Q: The target is pyridoxamine 5'-phosphate oxidase from Nocardioidaceae.

Target sequence: MDTYEDLQQADLHELARPECLRLLALARVGRIVYADDRGPVALPVNFRMDGSTVLFRVSPAGDLHRWLDGATVAFEVDRLDDFHQTGWSVLVRGTSAYVDSEDLPSLRSERPLPWARGLRPVTVRVQPTQITGRRLVDDRPA

Starting nanobody, numbered sequentially: QVQLQESGGGLVQAGGSLRLSCAASGNTSSIHVMGWYRQAPGKEREFVAAILRAGITDYADSVKGRFTISRDNAKNTVYLQMNSLKPEDTAVYYCASGSTKYWGQGTQVTVSS

Folding the sequences together gives this model.
């Protein structure tokens, strides 16, 4: 009775956590997934990893803080090959927070933006609670 | 852990003013955004105003021009100056840090006609 759901959820195409973290560390663009008052939103951002945490920057202007500071979110990264219909994806579930870049030593090597000419970007940190990944494979003979 | 304590609520006539305060204590070094939400009886909690550590502010459309948020980073305290109050501003006002993660206990604001 429950066996087909277990097989559907079995580890077919699942990436182990160390491989997920390796792929995340090599990537530079991902999607922050959050809910606003109209429902789910996915927003592409440049990012980097600090250990297992995800870091990216947003404009401090506007209302994005309402949905990303202290929220349950996801972060998605993929590399898909449309021609071969192969690739991988990694999903990070976690909690987002606005942080100062001075509190994150890994960001101190980045070039600071000029303060006098405009608003400084704000750093968002996603602290992971779960990291999962999948690989799409082409099993057709060459 | 962070603890938030609101003060300054009360009863005021329409057109009047109140100033709310929210003092944060505990592990406050991780707080970047502080703000105010409100909840009227039978309604969902709604955003009012927020201020980021660098001083950038955001306001709900319903309060723009009437409310002013400010913060004193040395005291870890946020203020909400509420002017030109209307009966529809009647609600429990909650201080919040991290948008929805840490909440104060709330302070009642009642605006009489």
């Amino acid at each position: 009775m429950d066996t087909y759901e277990d097989l559907q959820q079995a580890d077919l195409h699942e990436l182990a956590r160390p491989e997920c973290l390796r792929l995340l560390a090599l990537a530079r663009v991902g999607r922050i997934v959050y809910a606003d008052d109209r429902g789910p939103v996915a927003l592409p951002v440049n990012f980097r990893m600090d250990g297992s945490t995800v870091l990216f920057r947003v404009s401090p202007a506007g209302d994005l803080h309402r949905w990303l500071d202290g929220a349950t979110v996801a972060f998605e990264v993929d590399r898909l090959d449309d021609f071969h219909q192969t690739g991988w994806s990694v999903l990070v579930r976690g909690t987002s927070a606005y942080v100062d870049s001075e509190d994150l030593p890994s960001l101190r090597s980045e070039r600071p933006l000029p303060w006098a000419r405009g608003l400084r970007p704000v750093t968002v940190r996603v602290q992971p609670t779960q990291i999962t990944g999948r690989r799409l494979v082409d099993d057709r003979p060459a | 852990q962070v603890q938030l304590q609101e003060s300054g609520g009360g009863l005021v006539q329409a057109g009047g003013s109140l100033r709310l305060s929210c003092a944060a204590s505990g592990n406050t070094s991780s707080i970047h955004v502080m703000g105010w939400y409100r909840q009227a009886p039978g309604k969902e909690r709604e955003f009012v105003a927020a201020i980021l550590r660098a001083g950038i502010t955001d306001y709900a459309d319903s309060v723009k021009g009437r409310f002013t948020i400010s913060r004193d980073n040395a005291k870890n305290t946020v203020y909400l100056q509420m002017n030109s109050l209307k009966p529809e501003d009647t609600a429990v006002y909650y201080c919040a840090s991290g948008s929805t993660k840490y909440w104060g206990q709330g302070t009642q604001v009642t605006v009489s006609s």

All structures and binding effects here are computed, not measured.

Would G98V, in the binder's CDR3, make it better?

A: Probably not; it looks worse. G98 only grazes the target's D69 and G70, and with valine the model finds no reliable binding position. A branched side chain may fit poorly here.

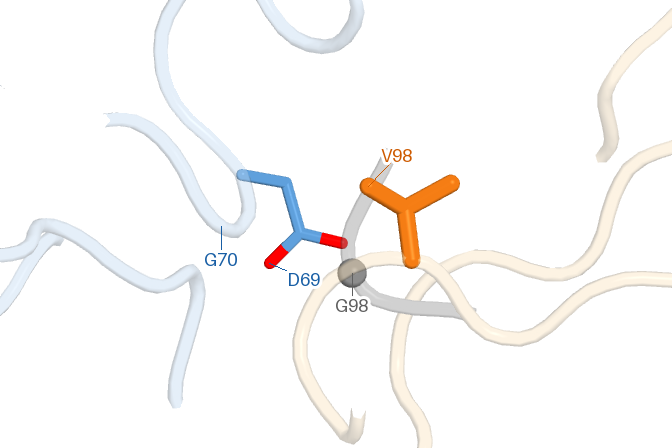
G98V near target D69 and G70, with the old side chain gray, the new one orange and target residues blue. Only one of the repeated predictions is pictured each time, with dashes for its possible hydrogen bonds; a bond that most other predictions lack is treated as absent in the text.

Q: Is the V33F variant, altered in CDR1, predicted to bind better or worse than the running best, still the starting design?

A: Far worse. V33 rests against the target's D69 and Y98, while the variant cannot be placed convincingly. The space may suit a compact side chain and be too tight for a ring.

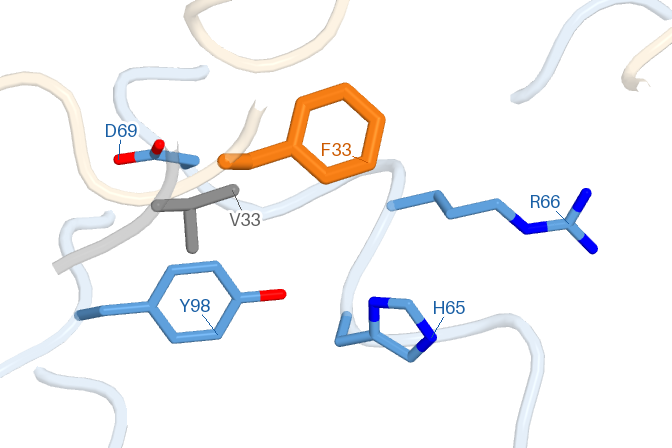
V33F with target H65, R66, D69 and Y98.

Q: Does D58K, in CDR2, gain or lose predicted affinity?

A: It loses a great deal. D58 forms a salt bridge with the target's R66, and both touches and hydrogen-bonds to H65. Lysine leaves no credible complex, probably because it puts a positive charge beside that arginine.

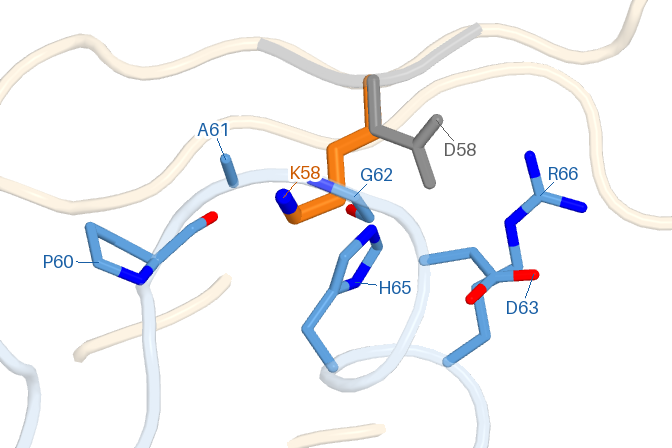
D58K overlaid on the earlier pose, near target D63, H65 and R66.

Q: Would I56Y, also in CDR2, improve the binder?

A: Probably, yes. Isoleucine lies against the target's P60 and L119, whereas tyrosine touches just P60 in this model. The binder's S99 also loses its backbone-to-backbone hydrogen bond and packing with target D69. Aromatic rings often sit well on proline, which may help, though these contacts hardly explain the gain. I56Y is carried forward.

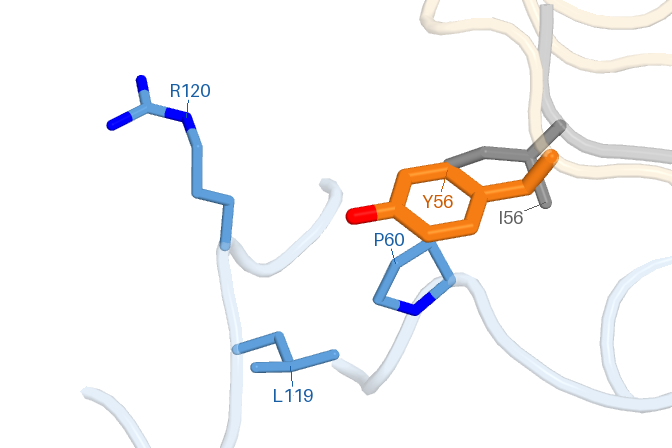
I56Y with target P60, L119 and R120.

Q: Should the H32V variant bind better or worse than the new running best?

A: Better, by prediction. This CDR1 histidine touches the target's Y98 and V122 and hydrogen-bonds to D100. Valine gives up that bond and V122, and settles against Y98, V99 and D100. A compact nonpolar group may fit this strand better. H32V joins I56Y in the running best.

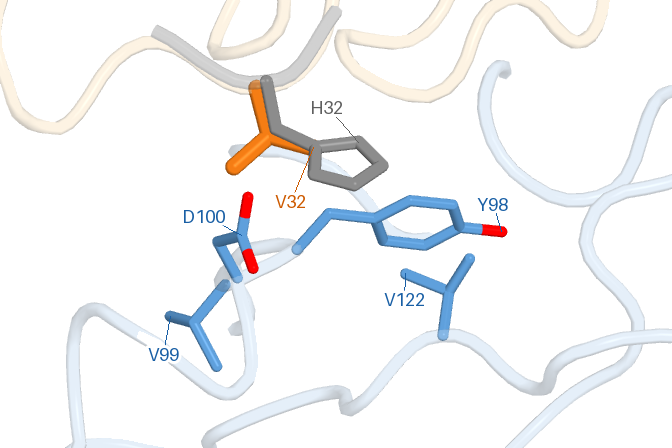
H32V with target Y98, V99, D100 and V122.

Q: Do V33P and the CDR3 swap S99R together gain or lose affinity?

A: They are predicted to lose heavily. In the running best, V33 contacts the target's H65, D69 and Y98, and the backbone of S99 hydrogen-bonds to D69. The variant has no dependable binding position. Proline restricts the backbone and arginine adds bulk, but this trial cannot separate their effects.

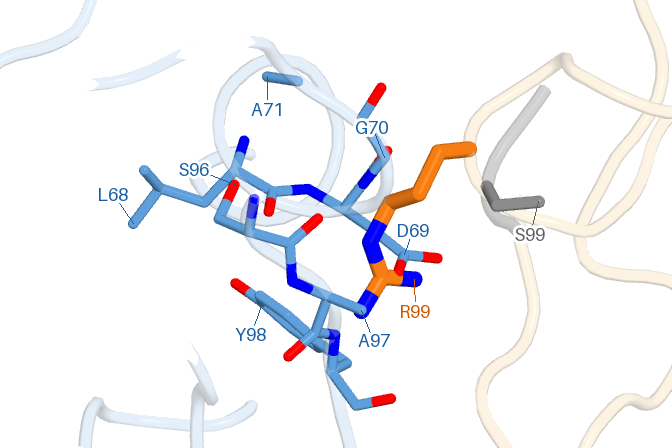
S99R overlaid on the earlier pose, near target D69, G70, A97 and Y98.

Q: Would D58K help now that the binder carries V32 and Y56?

A: Probably not; it looks far worse again. D58 still engages the target's H65 and R66, and also touches D63. With lysine, the complex is again uncertain. The repeat suggests that pairing with R66 matters more than anything lysine could gain from the acidic D63.

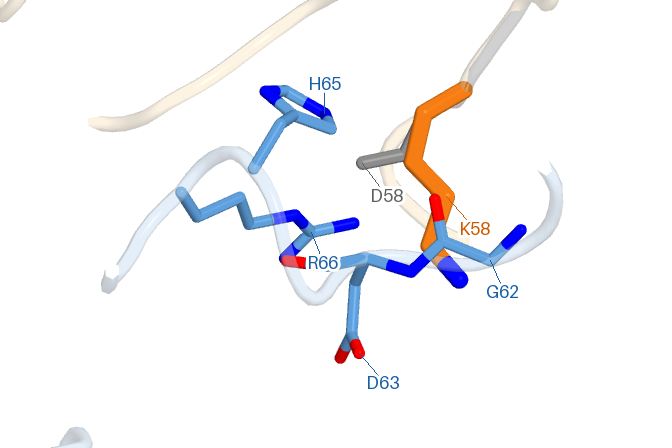
D58K overlaid on the earlier pose, near target G62, D63, H65 and R66.

Q: Is S99R alone expected to bind better or worse?

A: Neither; about the same. Arginine keeps a backbone hydrogen bond with the target's D69 and reaches W67, while the binder's L52 touches H65. The added contacts bring no clear benefit, so S99 stays. Since arginine is tolerated alone, V33P is the likelier cause of the earlier pair's loss.

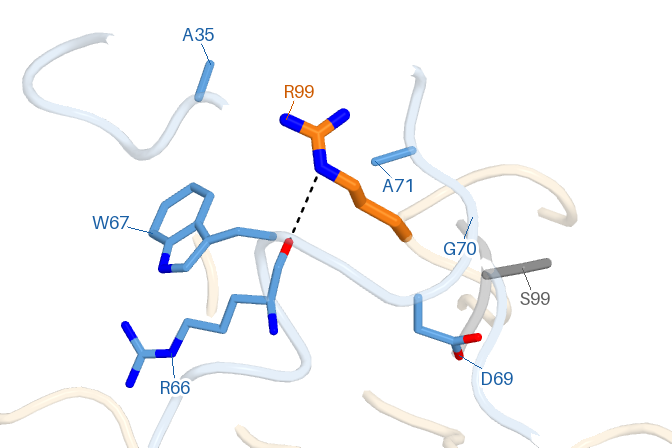
S99R near target R66, W67 and D69, with the old binder overlaid on the new pose.

Q: Does combining V33S with Y56R gain or lose affinity?

A: The predicted loss is large, with no convincing complex. Serine offers less nonpolar surface than V33 to the target's H65, D69 and Y98. Arginine puts a charge where Y56, in the current model, lies against the nonpolar P60 and L119. Either swap could be responsible.

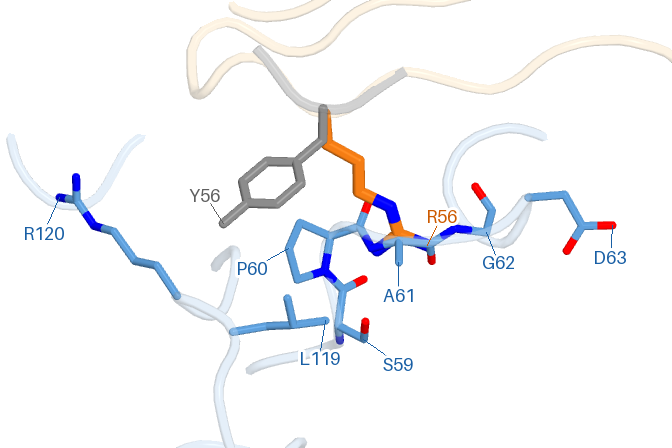
Y56R overlaid on the earlier pose, near target P60, A61, L119 and R120.

Q: Would Y56L with D58P make a better binder?

A: Probably not; it looks far worse, and its placement is unreliable. Leucine removes the ring beside the target's P60 and L119. Proline can reproduce neither the hydrogen bond from D58 to H65 nor its salt bridge with R66. The D58K results make position 58 a suspect, but neither swap is isolated.

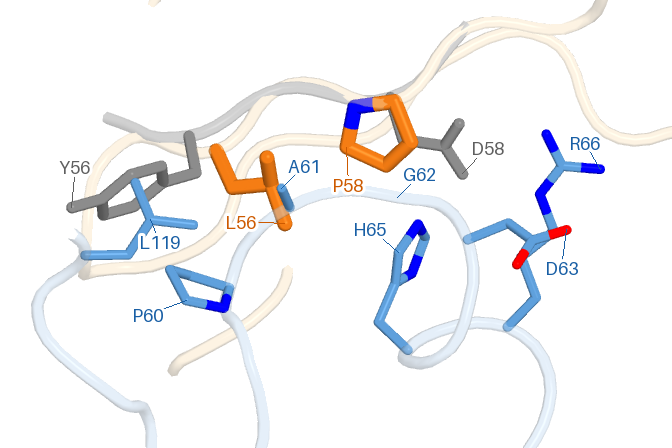
Y56L and D58P overlaid on the earlier pose, near target P60, H65, R66 and L119.

Q: Should a variant with A50Q and L52V, both in CDR2, bind better or worse?

A: Far worse in the prediction, which yields no trustworthy arrangement. A50 just brushes the target's H65, and L52 sits against P60 and Y98. Glutamine may crowd the histidine, or the shorter valine may leave a gap; the pair does not tell us which.

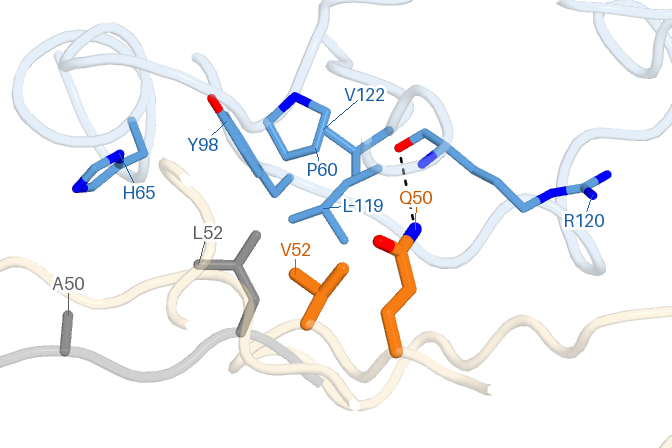
A50Q and L52V with target P60, H65 and Y98.

Q: Does S30T, in CDR1, gain or lose affinity?

A: Neither; predicted affinity is conserved. Both residues only skim the target's D103, so the extra methyl group probably has little to act on. Elsewhere, the binder's L52 touches H65, and S99 trades a hydrogen bond from its own backbone for one to the backbone of D69. The swap is not kept.

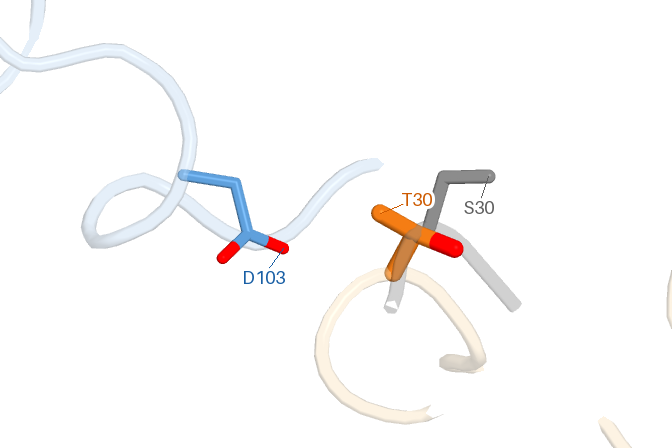
S30T beside target D103.

Q: Would Y56F improve the binder?

A: Probably not; it looks unchanged. Phenylalanine keeps tyrosine's contacts with the target's P60 and L119 and adds A61. That suggests the ring matters more than the hydroxyl. Y56 stays.

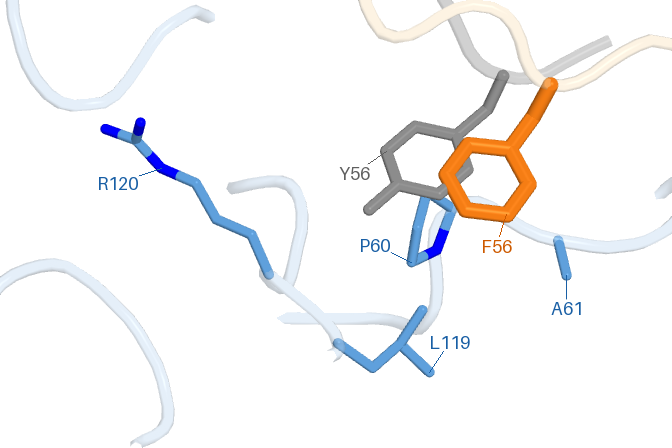
Y56F with target P60, A61 and L119.

Q: Is a variant with L52I and G98K expected to bind better or worse than the running best?

A: Better. At position 52, leucine's contacts with the target's P60 and Y98 give way to isoleucine's with H65. Where G98 only grazes D69, lysine hydrogen-bonds to the backbone of R66. A long, flexible chain may reach a partner that the valine tried earlier cannot.

Meanwhile, the binder's Y56 picks up A61, V32 leaves D100, and S99 gains A97 but loses its backbone hydrogen bond to D69. Neither swap can be credited alone, and both are carried forward.

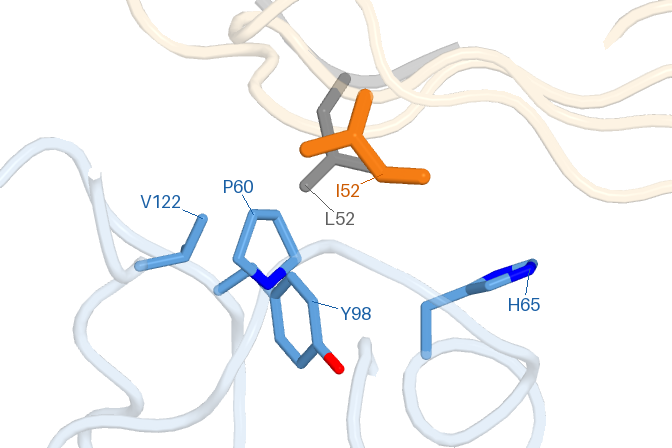
L52I with target P60, H65, Y98 and V122.

Q: Does S99D gain or lose affinity against this running best?

A: It loses a great deal of predicted affinity. S99 now lies against the target's D69 and A97, and aspartate leaves the binding position in doubt. With serine and arginine both tolerated earlier, repulsion from the acidic D69 is a likelier explanation than size.

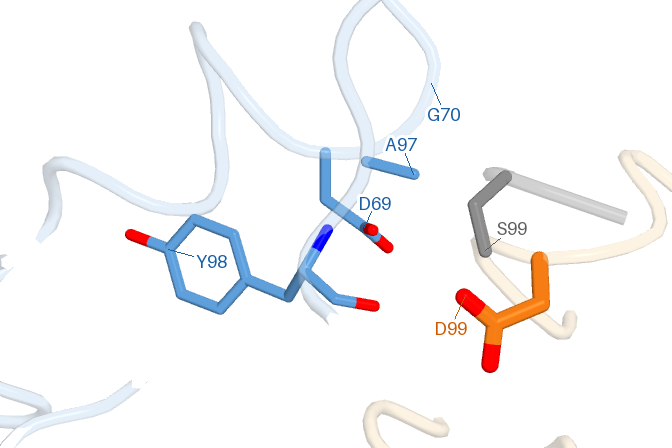
S99D overlaid on the earlier pose, near target D69, G70 and A97.

Q: Would V33D with the CDR2 swap R53T make the binder better?

A: Probably not; it looks far worse, with no reliable complex. Aspartate puts a negative charge where V33 meets the target's H65, Y98 and acidic D69. Threonine removes a positive charge near D100, though R53 scarcely touches it at this stage. V33D seems the likelier cause, but it is not tested alone.

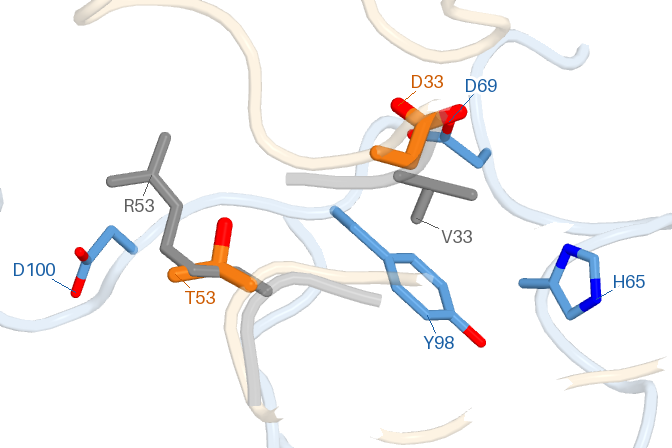
V33D and R53T overlaid on the earlier pose, near target H65, D69, Y98 and D100.

Q: With I52 and K98 in place, should Y56F bind better or worse?

A: Neither; the prediction is about the same. Y56 now contacts the target's P60, A61 and G118 and hydrogen-bonds to the G118 backbone. Phenylalanine lacks that bond, keeps P60 and A61, and touches L119 instead of G118. The hydroxyl again appears dispensable, and the running best stands.

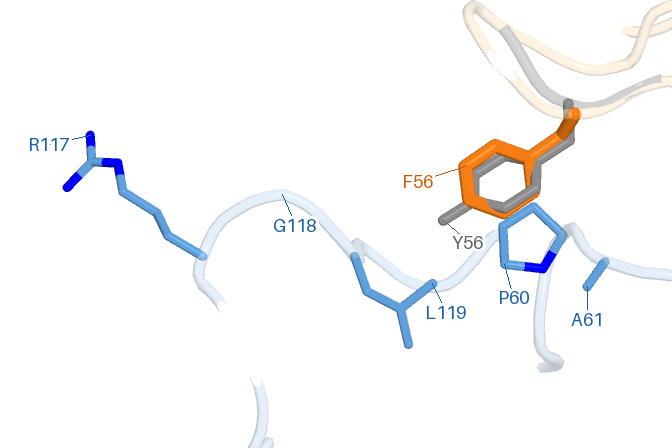
Y56F with target P60, A61, G118 and L119.

Q: Which design is best overall?

A: The one carrying H32V, L52I, I56Y and G98K. It is predicted to bind far better than the start, although its modelled interface is only moderately certain.

Final sequence: QVQLQESGGGLVQAGGSLRLSCAASGNTSSIVVMGWYRQAPGKEREFVAAIIRAGYTDYADSVKGRFTISRDNAKNTVYLQMNSLKPEDTAVYYCASKSTKYWGQGTQVTVSS

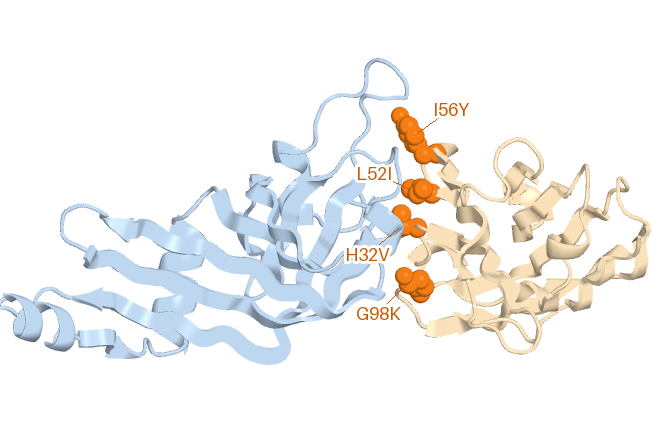
The final complex, with the target pale blue, the binder pale orange and the side chains that differ from the start as orange spheres.

Q: What does this target want from a binder?

A: The predictions favor a binder gathered around the target's H65 and R66. Binder D58 supplies an acidic side chain that engages both, framework F47 rests against them, and the backbone of Y59 hydrogen-bonds to R66. I52 against H65 and K98 reaching the R66 backbone are favored as a pair.

They also favor an aromatic ring at binder position 56, either tyrosine or phenylalanine, against target P60 and A61. Compact valines suit positions 32 and 33 beside target Y98, with V33 also meeting H65 and D69. Position 99 tolerates serine or arginine, and position 30 serine or threonine.

The swaps they argue against are lysine at 58, aspartate at 99, phenylalanine at 33 and valine at 98. Proline, serine and aspartate at 33 also look risky, as do the other swaps in the losing pairs, apart from S99R, but that evidence comes only from combinations.